Mutating a nanobody against a bacterial rRNA methylase domain

The surface this nanobody covers is one face of a helix, with the loop and strand that follow it. It belongs to a bacterial protein annotated as a ribosomal RNA adenine methylase transferase N-terminal domain-containing protein. All structures and binding changes here are a computer model's predictions, and none is measured.

Target: MNRYETWFCGTRLWRWMTRRQVLPWVLKGSELGEHVLELGAGPGAATEELAHLAARVTSLEYDHAFAAKLGARVNGSNATAIQGDAATLPFADGTFSSAIAILMLHHLRSHELQDRAFAETWRVLRPGGVFLAFDIRDGWLHRVGHIRSTFVPVAPAGVFARLTNAGFSKVTVDIQRGGFRIRALRAREA

Starting nanobody: EVQLVESGGGLVQPGGSLRLSCTTSTSLSSINVLGWYRQAPGKQRELVASINREDDTFYADSMKGRFTISRDNARNTVFLEMNNLTTEDTAVYYCNANRRRRYAPAQDYWGQGTQVTVSS

Predicted structure:
């Protein structure tokens, strides 16, 4: 994230929006289960709220400074911050009951890295586990806000096929105004 | 190599219906995602609908409730049922097959397209 995005993502406004607007929509109709993986925690706007909803939260953040700051903030709670790369998740197969990615996929440097993150997310989910995501739609205003940062948009029209190809089933993509929500399952084993 | 042949396009009045068909040269069970795209004159190609092997579907917002994608594995055929057509639906419609594996490059195959014209 550039300096402008870093400042905004740390604001109380962003935390309020995440808590009141984004998370309720992303979570609608889904159960997180006991152990949630948060992909791309950033400054942790969603992390504390997820900790109220699950027995354990593991929050992965690529940026070392964000991961360290979040780790200090959640110390002693049921949330743990880990520095790591979503395209190469440092977890065993079938570790998590659910995974959630809020506004992080477009920060991966390429569509290939995004697809690796989808495949890795499938791998670390238990059979029956759910992947939930929210991201922004491509637009010139969003591109202006990301001029000095990585912005590789995830097109909602293409994500259905990409998630299917990563191994997910029951793939749902819901589009509303400037964003979209993903819900996808790792199928239970027959 | 997957070959795709579309049929069923034509001229229709506003409010009318058409059914497009796409026959594949390989079993549909070997194809992860089948889809319909369209391209109107002067516009970029856009997704209309997709279906996977589990019959999950995705529709672009403007097609929801009007268009239905389905498939017949026995005939190696994917369909697009189009209802309540408007002049804005005038385009060449393309069938697409996608054979992407985890950790492997995507393989996209395209048909030649079939023209749909909605005109009073």
């Amino acid at each position: 994230m550039n300096r402008y995005e870093t400042w905004f993502c740390g604001t109380r406004l962003w935390r309020w929006m995440t808590r009141r607007q984004v998370l309720p929509w992303v979570l609608k109709g889904s159960e997180l289960g006991e152990h949630v993986l948060e992909l791309g925690a950033g400054p942790g706007a969603a992390t504390e709220e997820l900790a109220h909803l699950a027995a354990r939260v593991t929050s992965l953040e690529y940026d070392h400074a964000f991961a360290a700051k979040l780790g200090a903030r959640v110390n002693g709670s049921n949330a743990t911050a880990i520095q790591g790369d979503a395209a190469t998740l440092p977890f065993a197969d079938g570790t998590f009951s659910s995974a959630i990615a809020i506004l992080m996929l477009h920060h991966l440097r390429s569509h290939e890295l995004q697809d690796r993150a989808f495949a890795e997310t499938w791998r670390v989910l238990r059979p029956g586990g759910v992947f939930l995501a929210f991201d922004i739609r491509d637009g010139w205003l969003h591109r202006v806000g990301h001029i000095r940062s990585t912005f590789v948009p995830v097109a909602p029209a293409g994500v259905f096929a990409r998630l299917t190809n990563a191994g997910f089933s029951k793939v749902t993509v819901d589009i509303q105004r400037g964003g979209f929500r993903i819900r996808a399952l790792r199928a239970r084993e027959a | 190599e997957v070959q795709l042949v579309e049929s069923g396009g034509g001229l229709v009045q506003p409010g009318g219906s058409l059914r497009l068909s796409c026959t594949t040269s390989t079993s549909l069970s070997s194809i992860n995602v089948l889809g319909w795209y369209r391209q109107a004159p002067g516009k970029q190609r856009e997704l209309v609908a997709s279906i996977n092997r589990e019959d999950d579907t995705f529709y672009a917002d403007s097609m929801k409730g009007r268009f239905t994608i389905s498939r017949d594995n026995a005939r190696n055929t994917v369909f697009l049922e189009m209802n309540n057509l408007t002049t804005e639906d005038t385009a060449v419609y393309y069938c697409n097959a996608n054979r992407r594996r985890r950790y492997a490059p995507a393989q996209d195959y395209w048909g030649q397209g079939t023209q749909v014209t909605v005109s009073s």

Numbering is sequential along each chain, not by an antibody scheme. The target's helix face runs from Pro156 to Asn165, the loop includes Ser169 to Val171, and the strand carries Val173 and Ile175. Every mutation is in the binder, and each trial modifies the baseline, the best design so far.

Trial 1. Isoleucine 51 to lysine is paired with arginine 102 to asparagine. Ile51 in CDR2 grazes target Phe160, and Arg102 in CDR3 has no stable partner. The variant is predicted to engage the target about as strongly as the baseline, which stays. The new residues are just as peripheral, which probably explains the tolerance.

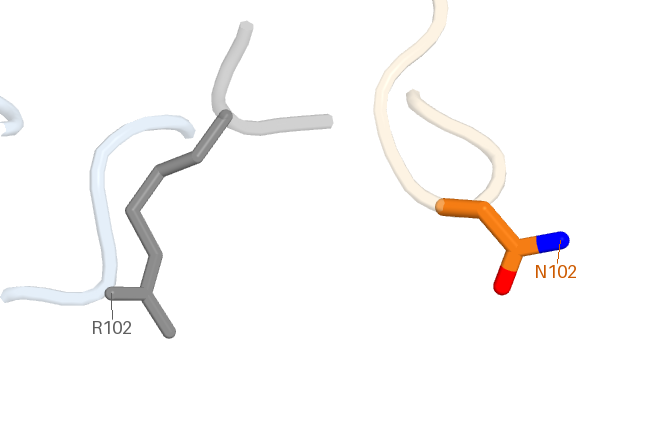
Arginine 102 to asparagine, with old side chain gray, new orange and target residues blue, though none is close enough to appear here. Here and below, any dashes link polar atoms that lie close in one sampled model; the discussion ignores those that don't recur across predictions.

Trial 2. Aspartate 56 goes to serine and arginine 102 to leucine. Asp56 in CDR2 lies against target Phe160 and Lys170 and hydrogen-bonds to the Lys170 backbone. In silico, this looks like a large downgrade. The model cannot place the variant reliably, so the two effects cannot be separated.

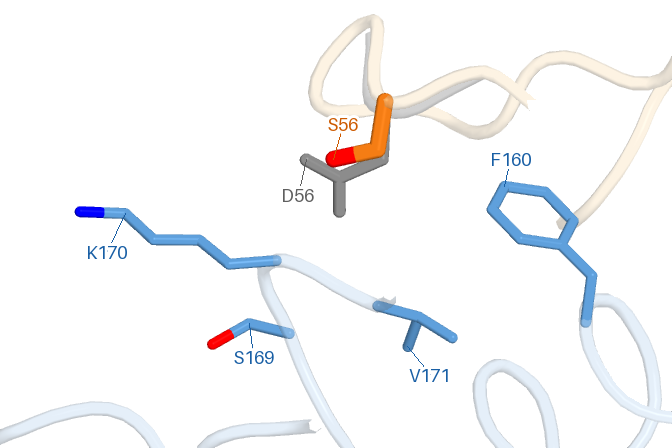
Aspartate 56 to serine, near target Phe160 and Lys170.

Trial 3. Asparagine 32 becomes arginine and asparagine 52 becomes isoleucine. Asn32 in CDR1 hydrogen-bonds to target Asn165, while Asn52 touches Phe160 and Thr164. Carrying both, the binder is predicted to be far weaker. No dependable complex emerges; either small amide may be hard to replace beside the helix.

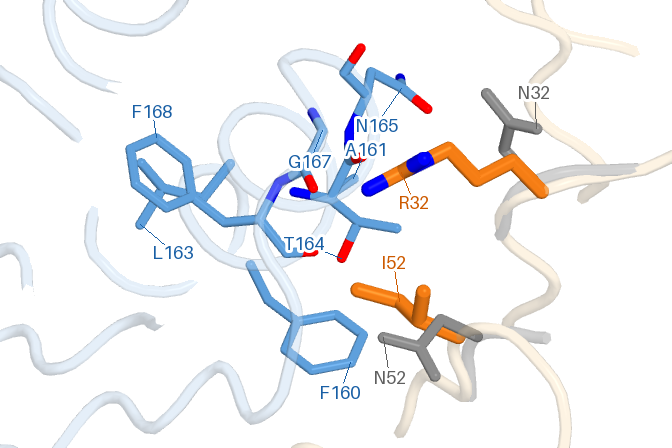
Asparagine 32 to arginine and asparagine 52 to isoleucine, near target Phe160, Thr164 and Asn165.

Trial 4. Phenylalanine 58 to isoleucine accompanies arginine 100 to leucine. Phe58 in CDR2 covers target Pro156, Ala157, Phe160, Val173 and Ile175; Arg100 in CDR3 rests on Asn165. The variant engages far less strongly in the model, and its placement is uncertain. Isoleucine may be too small for that nonpolar patch, though Leu100 could also contribute.

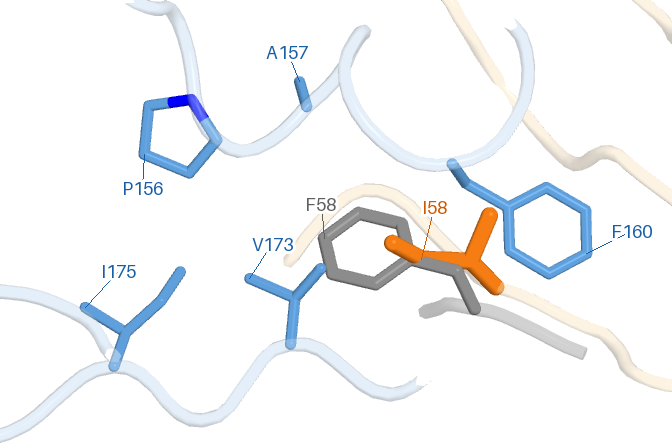
Phenylalanine 58 to isoleucine, near target Pro156, Phe160 and Ile175.

Trial 5. Phenylalanine 58 goes to leucine, with arginine 101 to valine. Phe58 spans the target's helix and strand, whereas Arg101 makes no lasting contact. Computation shows a large downgrade, again without a reliable complex. Suspicion falls on the lost ring, whose flat face an aliphatic side chain cannot reproduce.

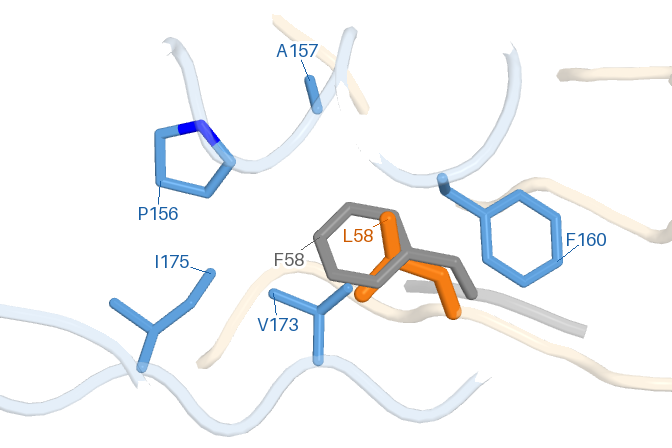
Phenylalanine 58 to leucine, near target Phe160, Val173 and Ile175.

Trial 6. Asparagine 52 becomes glutamine and tyrosine 103 becomes valine. Asn52 meets target Phe160 and Thr164; Tyr103 in CDR3 touches Ala119 and hydrogen-bonds to Glu120. With these, the binder is expected to be much weaker. Its position is unresolved. A longer amide may not fit at 52, but neither mutation is tested alone.

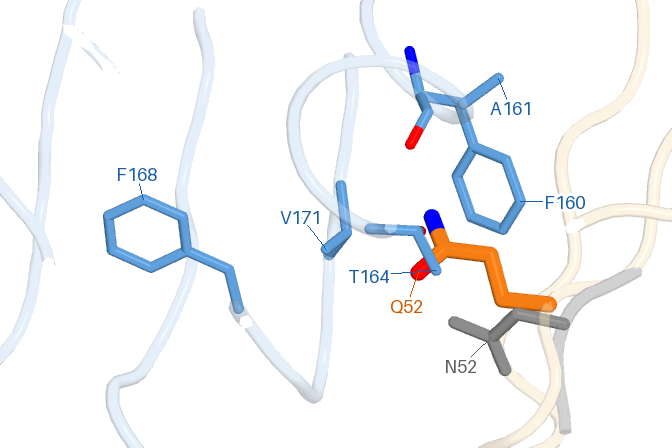
Asparagine 52 to glutamine, near target Phe160 and Thr164.

Trial 7. Valine 33 and serine 50 both go to isoleucine. Val33 in CDR1 contacts target Phe160, Ala161 and Thr164, and Ser50 in CDR2 contacts Phe160. Predicted engagement is weaker than the baseline's. Both isoleucines keep those partners, but binder Leu47 loses Ala157, Asp61 loses Ile175, and Asn98 loses its hydrogen bond to Asn165. The added bulk plausibly props the surfaces apart.

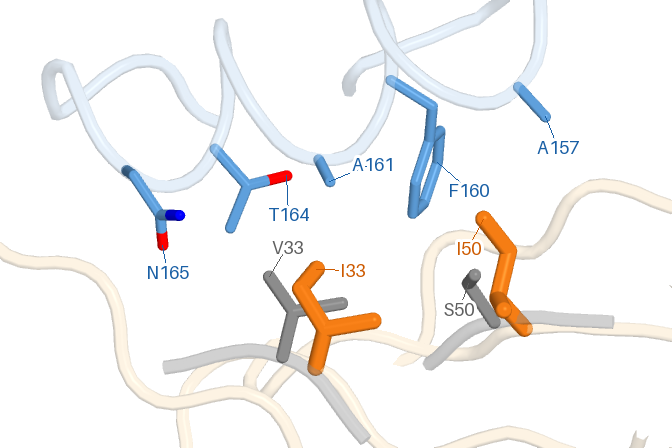
Valine 33 and serine 50 to isoleucine, near target Phe160, Ala161 and Thr164.

Trial 8. Aspartate 56, which touches target Phe160 and bonds to the Lys170 backbone, goes to isoleucine. The model reports a large downgrade. Ile56 still contacts both residues, and binder Ala106 reaches Asn165, but the hydrogen bond is gone. A branched, wholly nonpolar side chain may sit poorly against the loop's polar backbone.

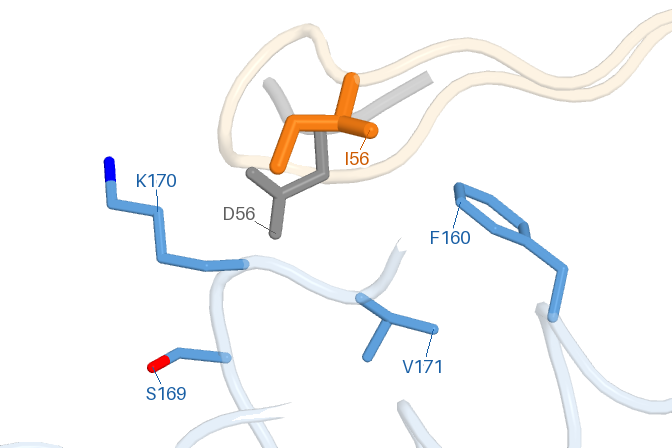
Aspartate 56 to isoleucine, near target Phe160 and Lys170.

Trial 9. The same aspartate 56, beside target Phe160 and Lys170, goes to tyrosine. The binder is predicted to be stronger, and this variant becomes the baseline. Tyr56 keeps both neighbors and reaches Thr172. It too lacks the backbone hydrogen bond, so that bond is dispensable; a broad ring with a polar tip may compensate.

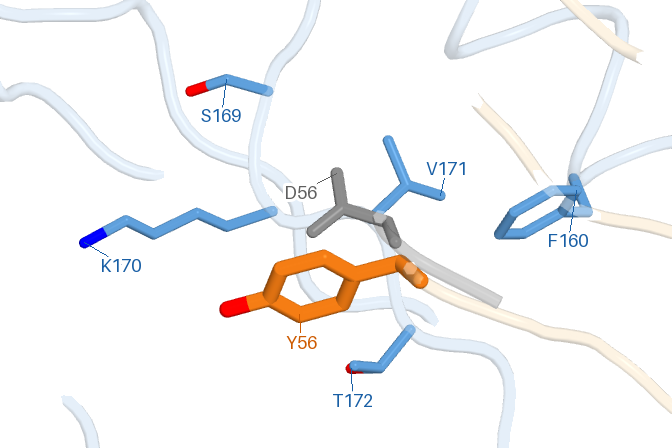
Aspartate 56 to tyrosine, near target Phe160, Lys170 and Thr172.

Trial 10. Glutamate 54 becomes phenylalanine and tyrosine 56 returns to aspartate. In this baseline, Glu54 in CDR2 touches target Ser169 and hydrogen-bonds to the Lys170 backbone, while Tyr56 covers Phe160, Lys170 and Thr172. The variant engages less strongly in the model. Phe54 keeps only Ser169, and Asp56 gives up Thr172 but bonds to the Lys170 and Val171 backbone. Binder Asn52 gains a bond to Thr164, while Arg102 and Tyr103 lose their contacts with target Ala119, Glu120 and Trp122. Undoing the tyrosine could itself explain the decline.

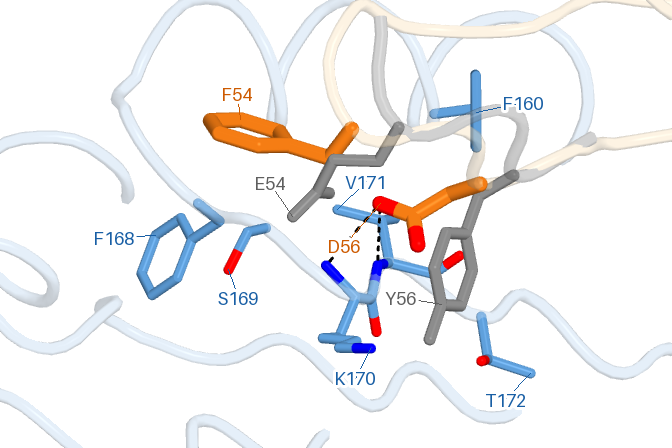
Glutamate 54 to phenylalanine and tyrosine 56 to aspartate, near target Ser169, Lys170 and Val171.

Trial 11. Tyrosine 56 goes to glycine and phenylalanine 58 to arginine. Both rings contact target Phe160, with Tyr56 extending toward the loop and Phe58 toward the strand. In silico, this is a severe downgrade, with no trustworthy complex. Removing both rings and bringing charge to a nonpolar patch are plausible causes.

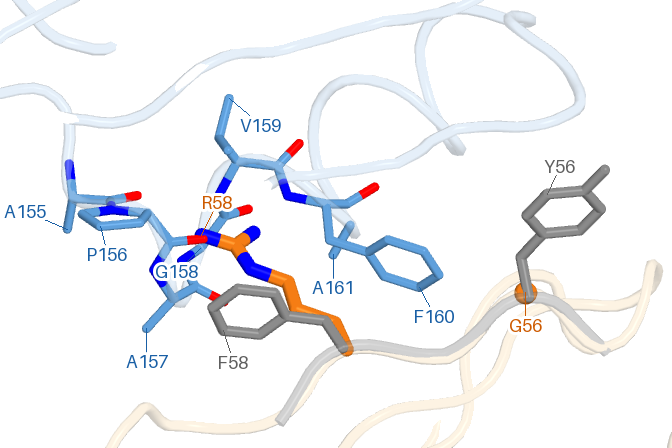
Tyrosine 56 to glycine and phenylalanine 58 to arginine, near target Pro156, Ala157 and Phe160.

Trial 12. Glutamate 54 becomes aspartate and tyrosine 103 becomes histidine. Glu54 meets target Ser169 and the Lys170 backbone; Tyr103 meets Ala119 and Glu120. Carrying both, the binder is predicted to be stronger, and the pair enters the baseline. Asp54 keeps the backbone bond but leaves Ser169, and binder Arg100 gains a bond to the Asn165 backbone. His103 has no steady partner and binder Arg102 leaves Trp122, so that outlying patch appears optional. Neither mutation can be credited separately.

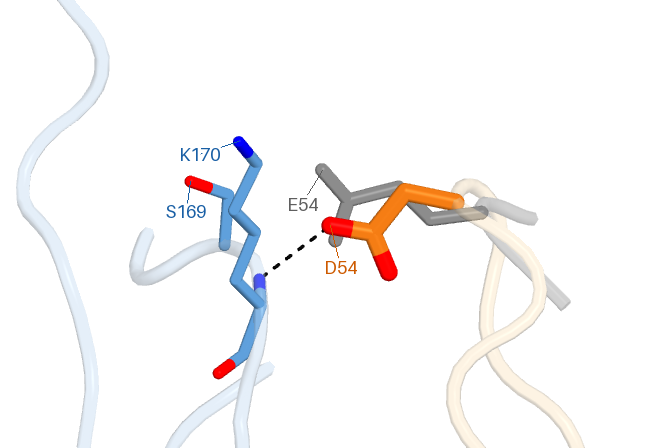
Glutamate 54 to aspartate, near target Ser169 and Lys170.

Trial 13. Threonine 57 to isoleucine joins arginine 100 to leucine. Thr57 in CDR2 only brushes target Phe160, while Arg100 lies against Asn165 and bonds to its backbone. Modelled engagement falls far below the baseline's. Ile57 remains marginal, and Leu100 touches Asn165 without the bond. A nonpolar group at this polar helix end is the likelier, though unproven, cause.

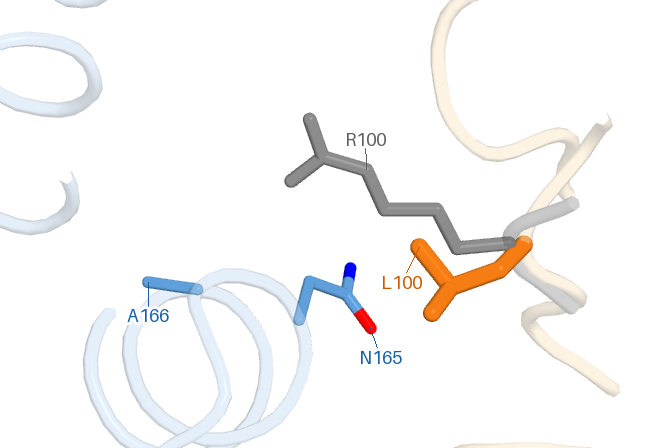
Arginine 100 to leucine, near target Asn165 and Ala166.

Trial 14. Asparagine 98 in CDR3, a hydrogen-bond partner of target Asn165, goes to isoleucine. Computation indicates a downgrade. Ile98 merely skims Ala161 and Asn165; binder Asn32 also loses its bond to Asn165, and Val33 loses Phe160. The amide at 98 apparently helps hold neighboring contacts in place.

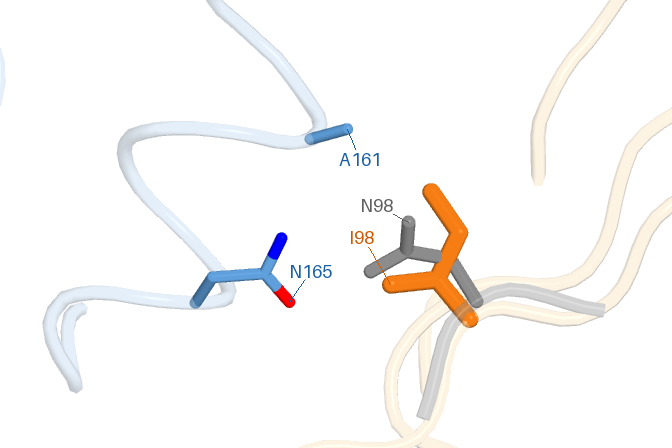
Asparagine 98 to isoleucine, near target Ala161 and Asn165.

Trial 15. Valine 33 becomes isoleucine and tyrosine 56 becomes leucine. Val33 sits on target Phe160, Ala161 and Thr164, and Tyr56 now contacts only Phe160 and Lys170. The binder is expected to be far weaker and cannot be placed with confidence. Crowding at 33 or lost polarity at 56 could be responsible.

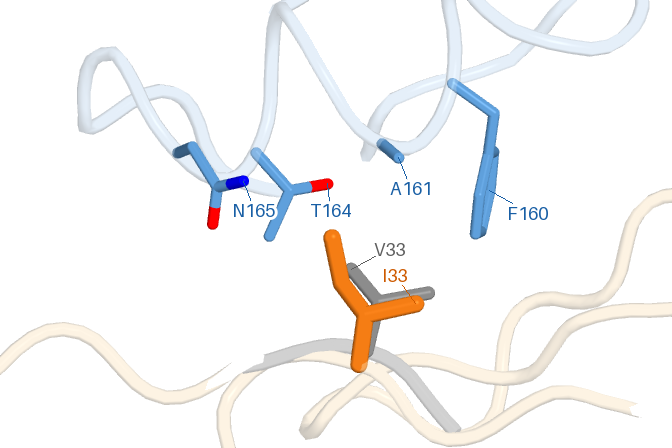
Valine 33 to isoleucine, near target Phe160, Ala161 and Thr164.

Trial 16. Valine 33 goes to glutamine and tyrosine 56 to tryptophan. The old residues both touch target Phe160, with Val33 along the helix and Tyr56 beside Lys170. Predicted engagement is far weaker, and no convincing arrangement is found. Both replacements are larger, and either may exceed the available room.

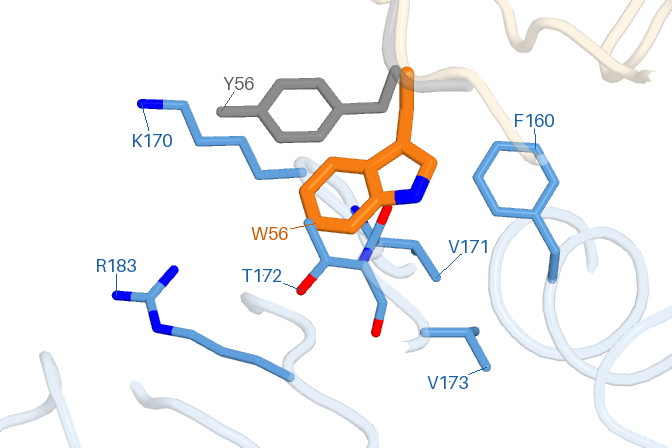
Tyrosine 56 to tryptophan, near target Phe160, Lys170 and Thr172.

Trial 17. Asparagine 98 becomes valine and alanine 106 becomes proline. In CDR3, Asn98 hydrogen-bonds to target Asn165, which Ala106 only grazes. In silico, this looks like a large downgrade. Pro106 settles against Asn165, but Val98 hardly reaches it, and binder Asn32 and Val33 suffer the same losses as in trial 14. Extra packing seems a poor substitute for the hydrogen bonds.

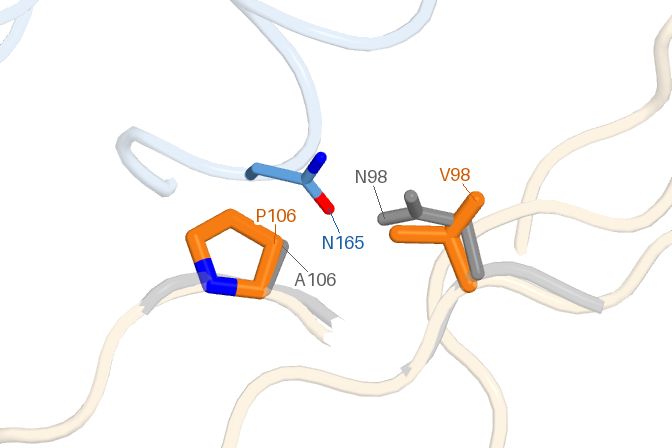
Asparagine 98 to valine and alanine 106 to proline, near target Asn165.

Trial 18. Tyrosine 56 goes to serine and arginine 100 to lysine. Tyr56 contacts target Phe160 and Lys170, while Arg100 touches Asn165 and bonds to its backbone. The binder is predicted to be stronger, and both mutations are kept. Ser56 retains both neighbors, and Lys100 touches Asn165 without the bond, so the contacts do not explain the gain. Serine 56 also appeared in the much weaker variant of trial 2, suggesting that its surroundings matter.

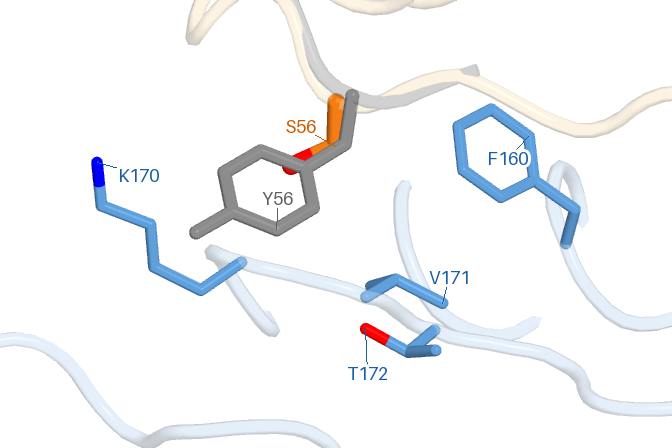
Tyrosine 56 to serine, near target Phe160 and Lys170.

This last baseline is the best design overall, predicted to bind far more strongly than the start, with a confidently modelled interface. It carries Asp54, Ser56, Lys100 and His103, and its framework Asp61 forms a salt bridge with target Arg137.

Final nanobody: EVQLVESGGGLVQPGGSLRLSCTTSTSLSSINVLGWYRQAPGKQRELVASINRDDSTFYADSMKGRFTISRDNARNTVFLEMNNLTTEDTAVYYCNANRKRRHAPAQDYWGQGTQVTVSS

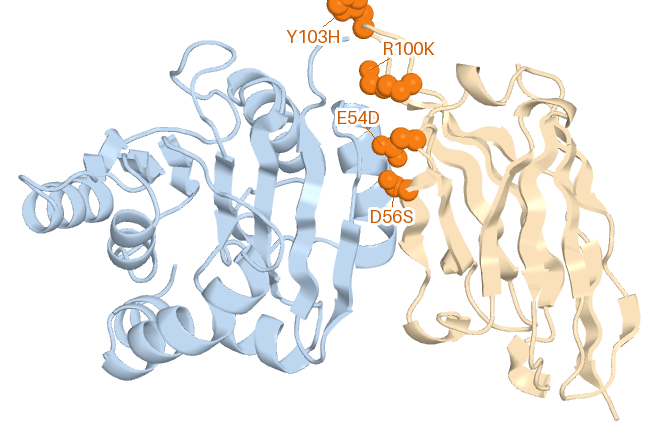
The final complex, target pale blue and binder pale orange, with side chains that differ from the start as orange spheres.

What does this target want? The predictions favor a close fit around target Phe160: an aromatic Phe58 across the nonpolar patch, with compact Val33, Ser50 and Asn52 along the helix. Every variant altering these fares worse, although always with two mutations at once. Around target Asn165, the predictions favor hydrogen-bonding amides at binder positions 32 and 98 and a long, basic side chain at 100. At the loop, they favor an acid at 54 that reaches the Lys170 backbone and, depending on context, a hydroxyl-bearing tyrosine or serine at 56. They argue against added bulk beside the helix, loss of the ring at 58, and aliphatic replacements at 56, 98 or 100.